# Design review: a minibinder for ribosomal RNA small subunit methyltransferase G

The target is ribosomal RNA small subunit methyltransferase G from Dethiosulfovibrionaceae.

Target sequence: MKNEKILTLPDISQTTEDRLRAYCELLSHWSSEKVRLTGPKDKETIWSDHIQDCLFALSLLPERGRIIDVGTGGGLPGAAWAICRPDLEVFLLDSQSRKTNALASVIEALGLKNVQVLWGRSEEIAKTERESFDLATARGVSELGIVAEYLSPLVAVGGTVLAIKGPGYVEEMEKIGGRWDTLALGKPDIQGYVNGERQGFLISMVKTGPCPDRFPRKPGKAEKTPWWEDKK

Starting binder: DLEARLESGDLTTEEMQAVYRLIIVVARQIRELARADASGDSSSSAANGAIRALLRALLERLMPILAKAIQKRL

Predicted structure:
Amino acid sequence: MKNEKILTLPDISQTTEDRLRAYCELLSHWSSEKVRLTGPKDKETIWSDHIQDCLFALSLLPERGRIIDVGTGGGLPGAAWAICRPDLEVFLLDSQSRKTNALASVIEALGLKNVQVLWGRSEEIAKTERESFDLATARGVSELGIVAEYLSPLVAVGGTVLAIKGPGYVEEMEKIGGRWDTLALGKPDIQGYVNGERQGFLISMVKTGPCPDRFPRKPGKAEKTPWWEDKK
Amino acid sequence: DLEARLESGDLTTEEMQAVYRLIIVVARQIRELARADASGDSSSSAANGAIRALLRALLERLMPILAKAIQKRL
């Protein structure tokens, strides 16, 4: 193994950075006062560990179209991408109504016209929005194989499933053993980055065909009976 | 009365967006002045420090106003 691809933090305009910084301030304040939208509450940690972390993936975003962020939490990475790419339609999905209610109000207050907030589970959204997105992503939701089951049914053929993972992805990928075609996904492309002292990995898979109708399975099933271990 | 509405969080969508835009401007000015101080002019540094403190105080007023207005919409 010679070298991994290493992404660097992209240049963004001052206007974009100002908006991201203001979003960071709001997340810090809101999480301290009302509904915890991020793990850390201080703005410098939110900036460095969450906002800037989202920016490494910008070169992977589609030229146009619809993106869904599954398990968006504090709206990340989706809201950060929407600020950077006002030309894309970004959907922020979370199963916790408290988080989605807070996010919807935040998005309205910020005037982000290219963002919609959805309350629900990805399995249920896939019934009405099946294969309608150009890219689906998740960050900090679950292990890689489970994330792939959540995302593949949402992505149109030719689109991208993007998982944002830490170094533990290696062991998670070994469990799958190359069986990505079960979910109509191609071979993963892996791009690494370093954010401060933290290693991150962007794992992208092309949607090669329609996801089999049996996916996604019922809510919660993916975590109880991983698809790569399910004989039925 | 605007002041009473600000304290209660009774703002229109347009007013909330105006407050957010002001937060953007104030936060940017704080960063610009911090950058200028790092450049090392000690007499400008004292004035910049005082201005930054005033802008920080303003930012600390603006954030609760926006947050309360958002909360009221929930």

All structures and binding effects described here are computed, not measured.

## Helix 3 and the target surface around W30 and E108

Round 1 changes R to L at position 73, in the binder's third helix. The call for this mutation: predicted binding is sharply down. R73 forms a salt bridge with target E108, which a neutral leucine cannot do. The variant has no reliable placement on the target, suggesting that the charge pair matters.

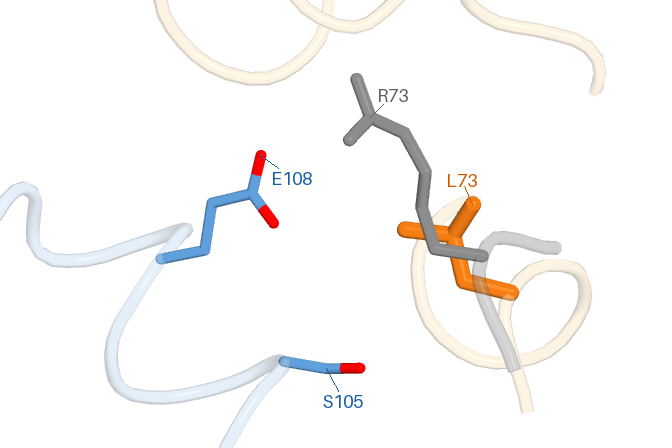
R to L at position 73, with the old side chain in gray, the new one in orange, and target S105 and E108 in blue. Throughout, dashed lines are the polar contacts of just the one model drawn; the description keeps to bonds found in a majority of the models.

Round 2 changes I to V at position 70. Against the target, this variant is predicted to perform far worse than the running best, still the starting design. I70 sits among target L26, W30, S105, V106 and A109. Valine is one carbon smaller and may underfill this mostly hydrophobic patch, though its own contacts are too uncertain to read.

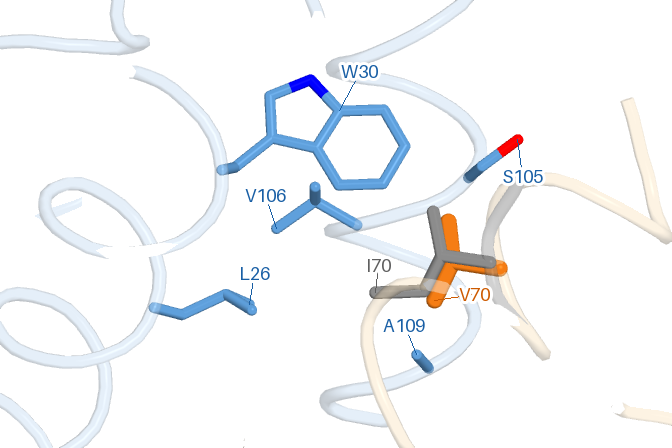
I to V at position 70, laid onto the earlier design's pose, with target L26, W30, S105, V106 and A109.

Round 3, A to L at position 67, is likely an improvement. Alanine touches target H29 and W30; leucine keeps both and reaches L26, plausibly burying more nonpolar surface. Nearby, binder E60 gains a hydrogen bond to target H29, and binder Q71 gains one to the backbone of target S31. Binder P64 and I70 lose touch with target H29 and L26, respectively. L67 is carried forward.

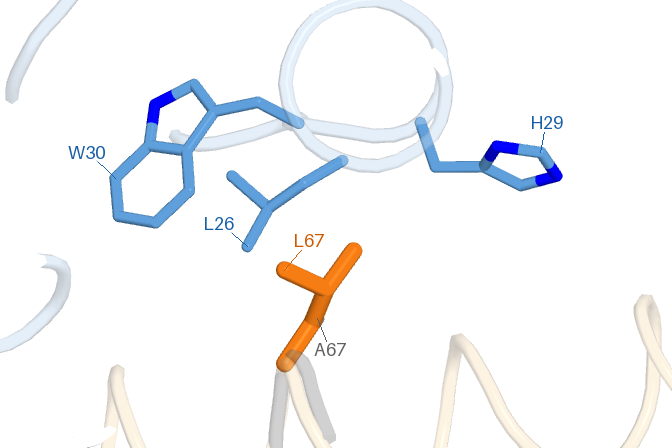
A to L at position 67, with target L26, H29 and W30.

Round 4 combines I to F at position 70 with Q to R at position 71. Here the computed call is that binding falls steeply. In the running best, I70 nestles against target W30, S105, V106 and A109, while Q71 meets target W30 and the S31 backbone. No dependable complex emerges for the variant. The phenyl ring may be too bulky, but either mutation could be responsible.

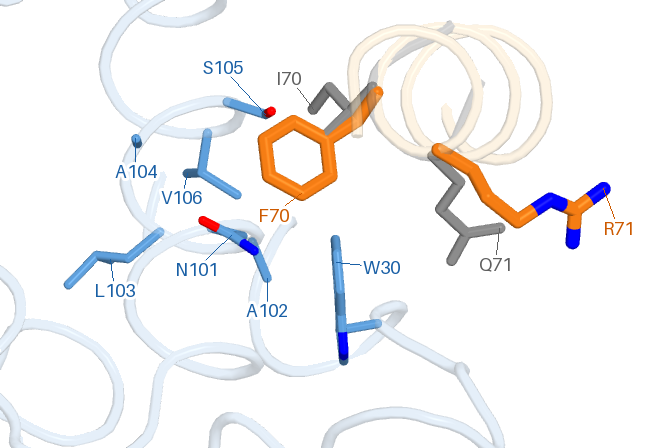
I to F at position 70 and Q to R at position 71, laid onto the earlier design's pose, with target W30 and N101 through V106.

Round 5 changes R to E at position 56 and R to Y at position 73. The variant is expected to fare far worse against the target than the running best. There, R56 pairs with target E25 while lying near the like-charged K43, and R73 pairs with target E108. Neither replacement can preserve its salt bridge, which may explain why the variant's binding mode is unresolved. Both arginines stay.

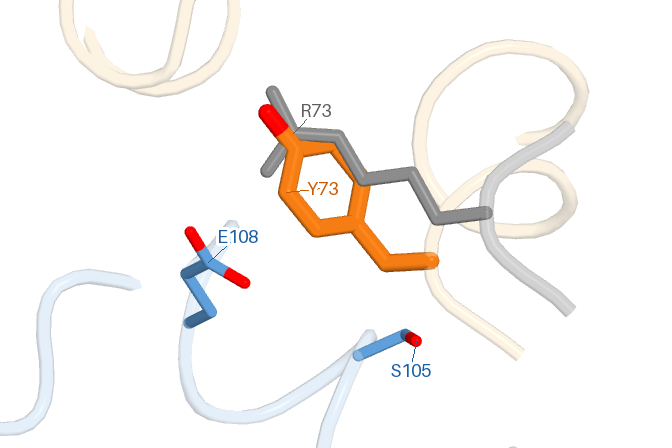
R to Y at position 73, laid onto the earlier design's pose, with target S105 and E108.

## Helix 2 and the target surface around A22 and A109

Round 6, A to L at position 27 in the binder's second helix, is likely a gain. Alanine makes no lasting contact, whereas leucine rests against target A22 and E25. The longer side chain appears to close a gap, covering a methyl group and perhaps the nonpolar stem of the glutamate. L27 joins L67 in the running best.

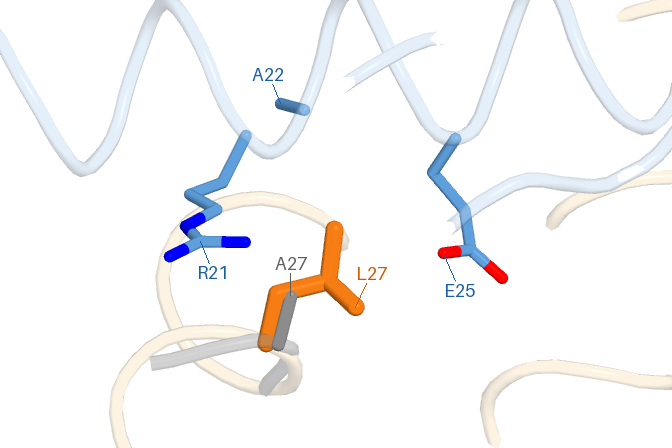
A to L at position 27, with target R21, A22 and E25.

Round 7 changes Q to N at position 17. The call: modelled binding is far down. Q17 hydrogen bonds to the backbone of target E108 and lies against A109 and G111, where a target helix ends. Asparagine keeps the amide but shortens its reach. That may be costly in this sequence, although the variant gives no trustworthy structure to confirm it.

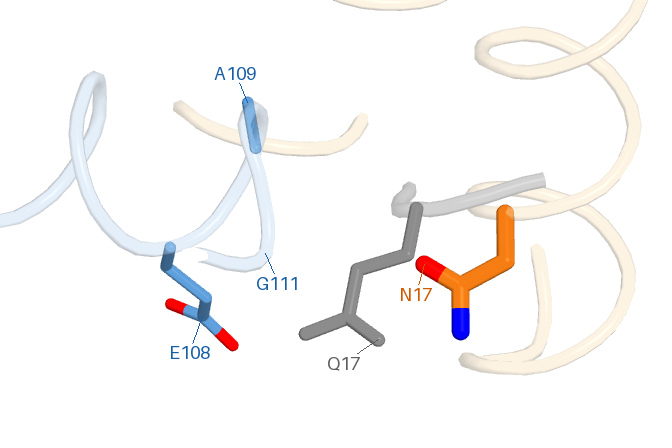
Q to N at position 17, with target E108, A109 and G111.

Round 8 changes M to Q at position 16. Against the target, its predicted performance is far below the running best. M16 leans on target A109, and the glutamine variant cannot be placed with confidence. The side chains are similar in length, so the probable problem is putting a polar amide against a nonpolar methyl group.

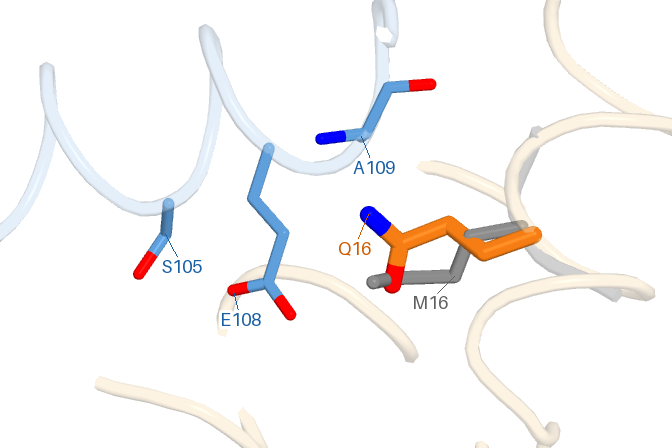
M to Q at position 16, laid onto the earlier design's pose, with target S105, E108 and A109.

Round 9, Q to N at position 17 with Y to F at position 20, is likely a large setback. N17 hydrogen bonds to the backbones of target E108 and A109 but gives up glutamine's packing against A109 and G111. F20 keeps tyrosine's contacts with target A22 and L110 while losing its hydrogen bond to the target Y23 backbone. Binder M16 gains contact with target E108, and binder L67 loses target L26. These shifts do not single out a cause, and neither mutation is kept.

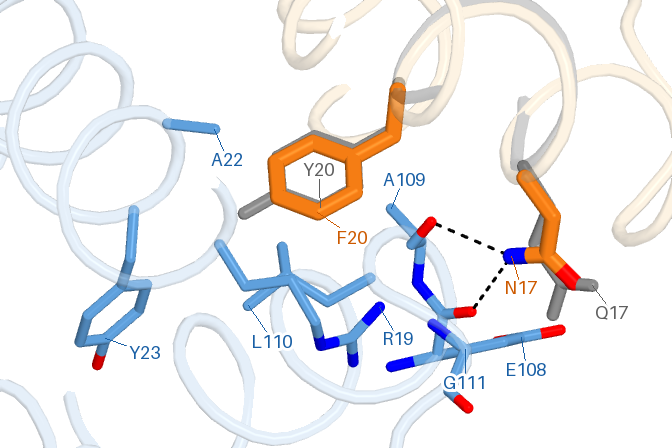
Q to N at position 17 and Y to F at position 20, with target R19, A22, Y23 and E108 through G111.

Round 10 pairs Q to N at position 17 with R to E at position 21. The call for the pair: predicted binding is up. N17 again trades glutamine's packing for hydrogen bonding to the backbones of both E108 and A109 on the target. Binder R21 has no stable partner, but E21 forms a salt bridge with target R19, which binder I24 now touches too.

This variant differs from that of round 7 only at position 21, so the glutamate accounts for the rescue, probably through charge complementarity. Whether N17 beats Q17 once E21 is present is untested. Both mutations are carried forward.

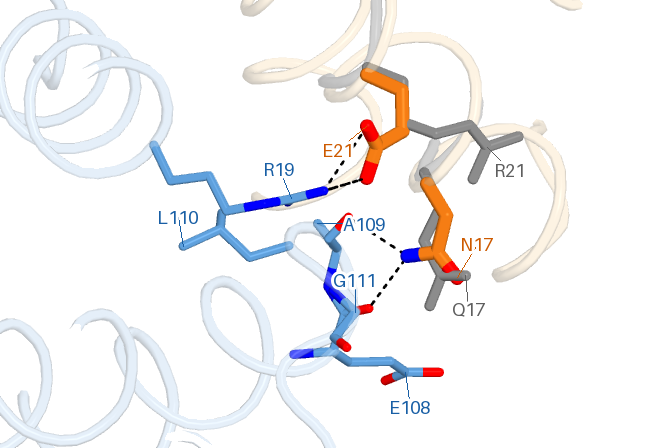
Q to N at position 17 and R to E at position 21, with target R19 and E108 through G111.

## The nonpolar contacts of helix 2 and the binder's tail

Round 11 changes M to Q at position 16 and L to I at position 74, the binder's C-terminal residue. The variant is computed to do far worse against the target than the running best. M16 covers target A109, and L74 tucks against target W30, N101 and A102; the new contacts are uncertain. Given round 8, glutamine could explain the drop alone, so little is learned about isoleucine.

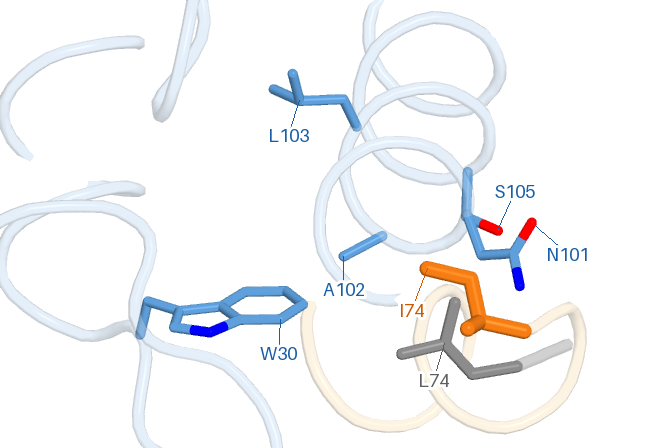
L to I at position 74, laid onto the earlier design's pose, with target W30, N101, A102, L103 and S105.

Round 12, Y to F at position 20 alone, is likely a wash. Removing the hydroxyl costs hydrogen bonds to the backbones of target R19 and Y23, while the ring stays against target A22 and L110. The ring's packing therefore seems to supply most of this position's value. The running best retains Y20.

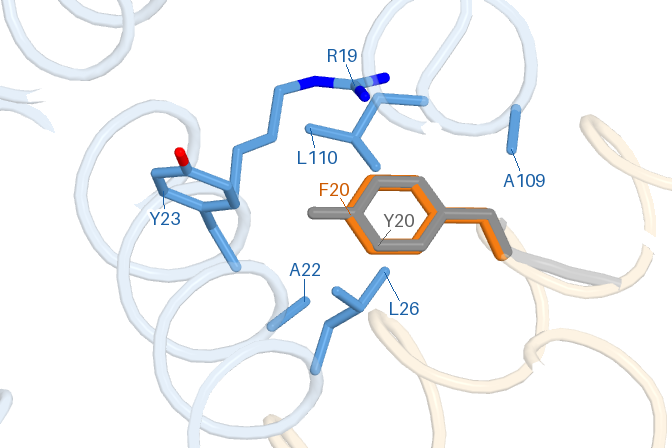
Y to F at position 20, with target R19, A22, Y23, L26, A109 and L110.

Round 13 combines E to R at position 3, in the binder's first helix, with Y to F at position 20. The call this time: expected binding is flat. Neither residue at position 3 engages the target steadily, which probably explains why the charge reversal is tolerated. F20 again holds target A22 and L110 without tyrosine's hydrogen bonds. Neither mutation is adopted.

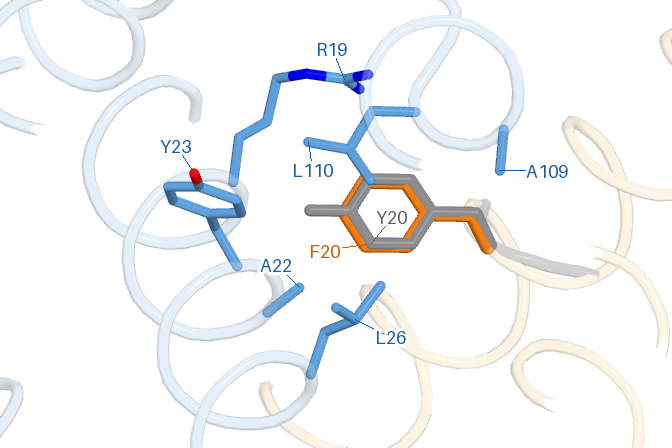
Y to F at position 20, among target residues including R19, A22, Y23 and L110.

Round 14 applies M to Q at position 16 alone. Against the target, the variant is predicted to fall far short of the running best. Methionine's contact with target A109 again gives way to an ill-defined complex. Apparently the salt bridge gained in round 10 cannot compensate for glutamine here.

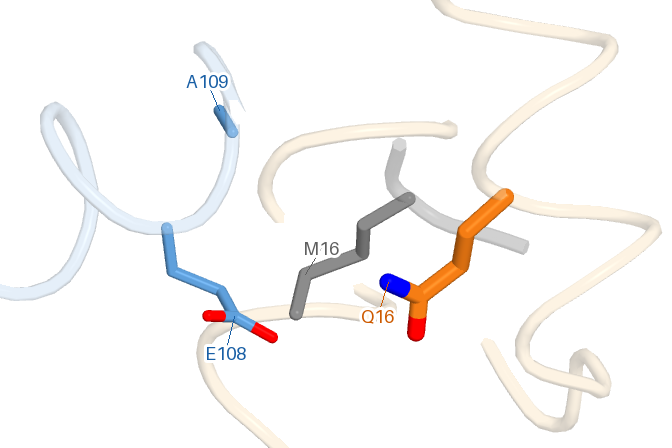
M to Q at position 16, with target E108 and A109.

Round 15, Y to I at position 20 with I to V at position 24, is likely a major setback. I20 retains target L110 but loses A22 and the backbone hydrogen bonds. V24 retains target D18 but loses R19 and A22. Contacts also shift elsewhere: binder L27 reaches target R21, binder L66 and I70 replace L67 against target L26, and binder I70 and Q71 lose target V106 and W30, respectively. The smaller side chains may let the whole binder settle differently.

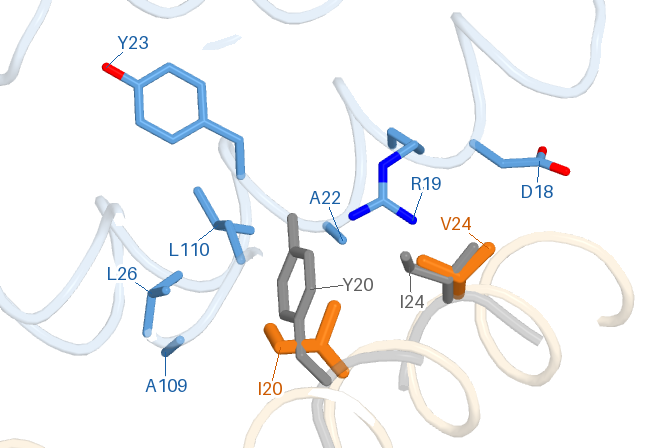
Y to I at position 20 and I to V at position 24, with target residues including D18, R19, A22, Y23 and L110.

Round 16 combines M to Q at position 16 with Y to F at position 20. The modelled call is a steep drop in binding. M16 normally meets target A109, and the Y20 ring meets target A22 and L110, but this variant has no credible docked arrangement. The single mutations in rounds 12 and 14 point to glutamine as the cause.

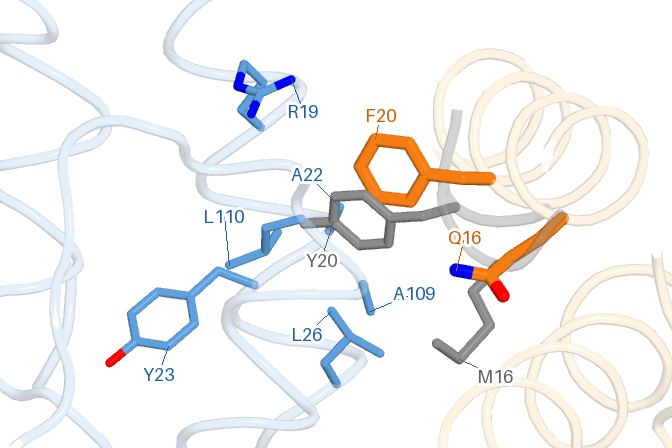
M to Q at position 16 and Y to F at position 20, with target R19, A22, Y23, L26, A109 and L110.

## The target surface around D18 and R19

Round 17 changes I to V at position 24 alone. Against the target, it is predicted to perform on par with the running best. Valine keeps target D18 and A22 and loses only R19. This tolerance suggests that the drop in round 15 comes from losing the aromatic ring at position 20, alone or in combination with valine. I24 stays.

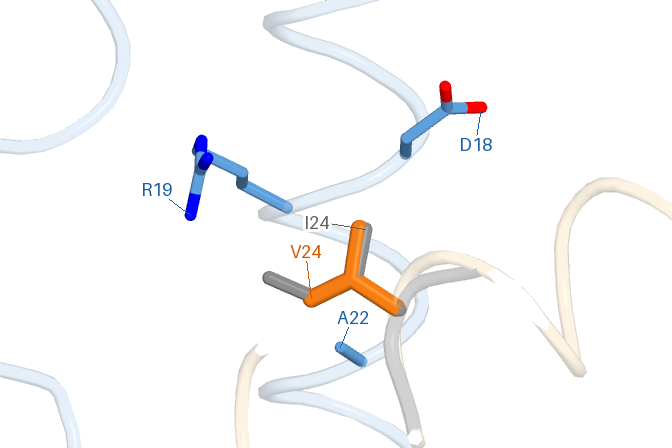
I to V at position 24, with target D18, R19 and A22.

Round 18, N to V at position 17 with E to R at position 21, is likely a severe setback. Valine lacks the amide that bonds to the backbones of target E108 and A109, and arginine replaces the partner of target R19 with a like charge. Both losses are plausible causes, but the variant's placement is uncertain and their shares cannot be separated. Neither mutation is kept.

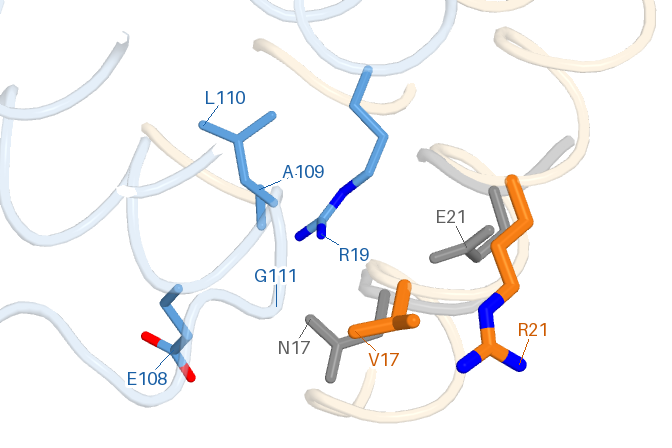
N to V at position 17 and E to R at position 21, with target R19 and E108 through G111.

## The interface as a whole

The overall best is the design from round 10, with a confidently modelled interface and far better predicted binding than the start. It carries A to L at positions 67 and 27, Q to N at position 17, and R to E at position 21.

Final binder: DLEARLESGDLTTEEMNAVYELIIVVLRQIRELARADASGDSSSSAANGAIRALLRALLERLMPILLKAIQKRL

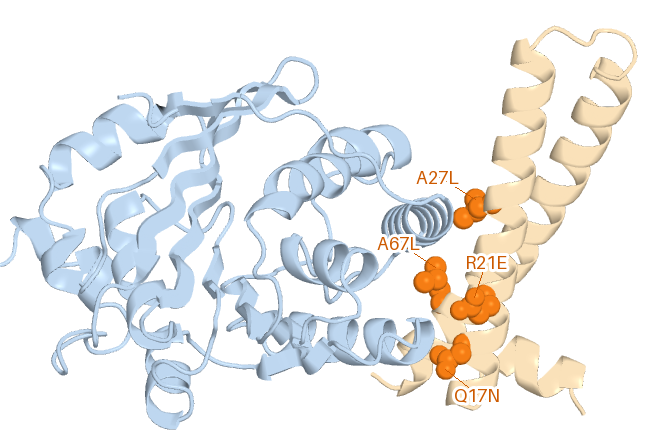
The whole final complex, with the target in pale blue, the binder in pale orange, and side chains that differ from the start as orange spheres.

The predictions favor a well-filled nonpolar face across two binder helices. Leucine is preferred to alanine at position 67, facing target L26, H29 and W30, and at position 27, facing target A22 and E25. Position 70 favors isoleucine over valine, and position 16 favors methionine over polar glutamine. Position 20 appears to need an aromatic ring, with Y and F comparable in the best design, while position 24 accepts I or V.

Around that face, the predictions favor complementary polar groups: binder E21 opposite target R19, and binder R73 opposite target E108. An amide at position 17 bonds to the target backbone, although asparagine fares well only alongside E21. Binder R28 and R31 pair with target D18, but their importance is untested. The changes to avoid are glutamine at position 16, shrinking position 70, removing the charge at position 73 and, on evidence from combined mutations, giving up the ring at position 20 or the N17 and E21 pair.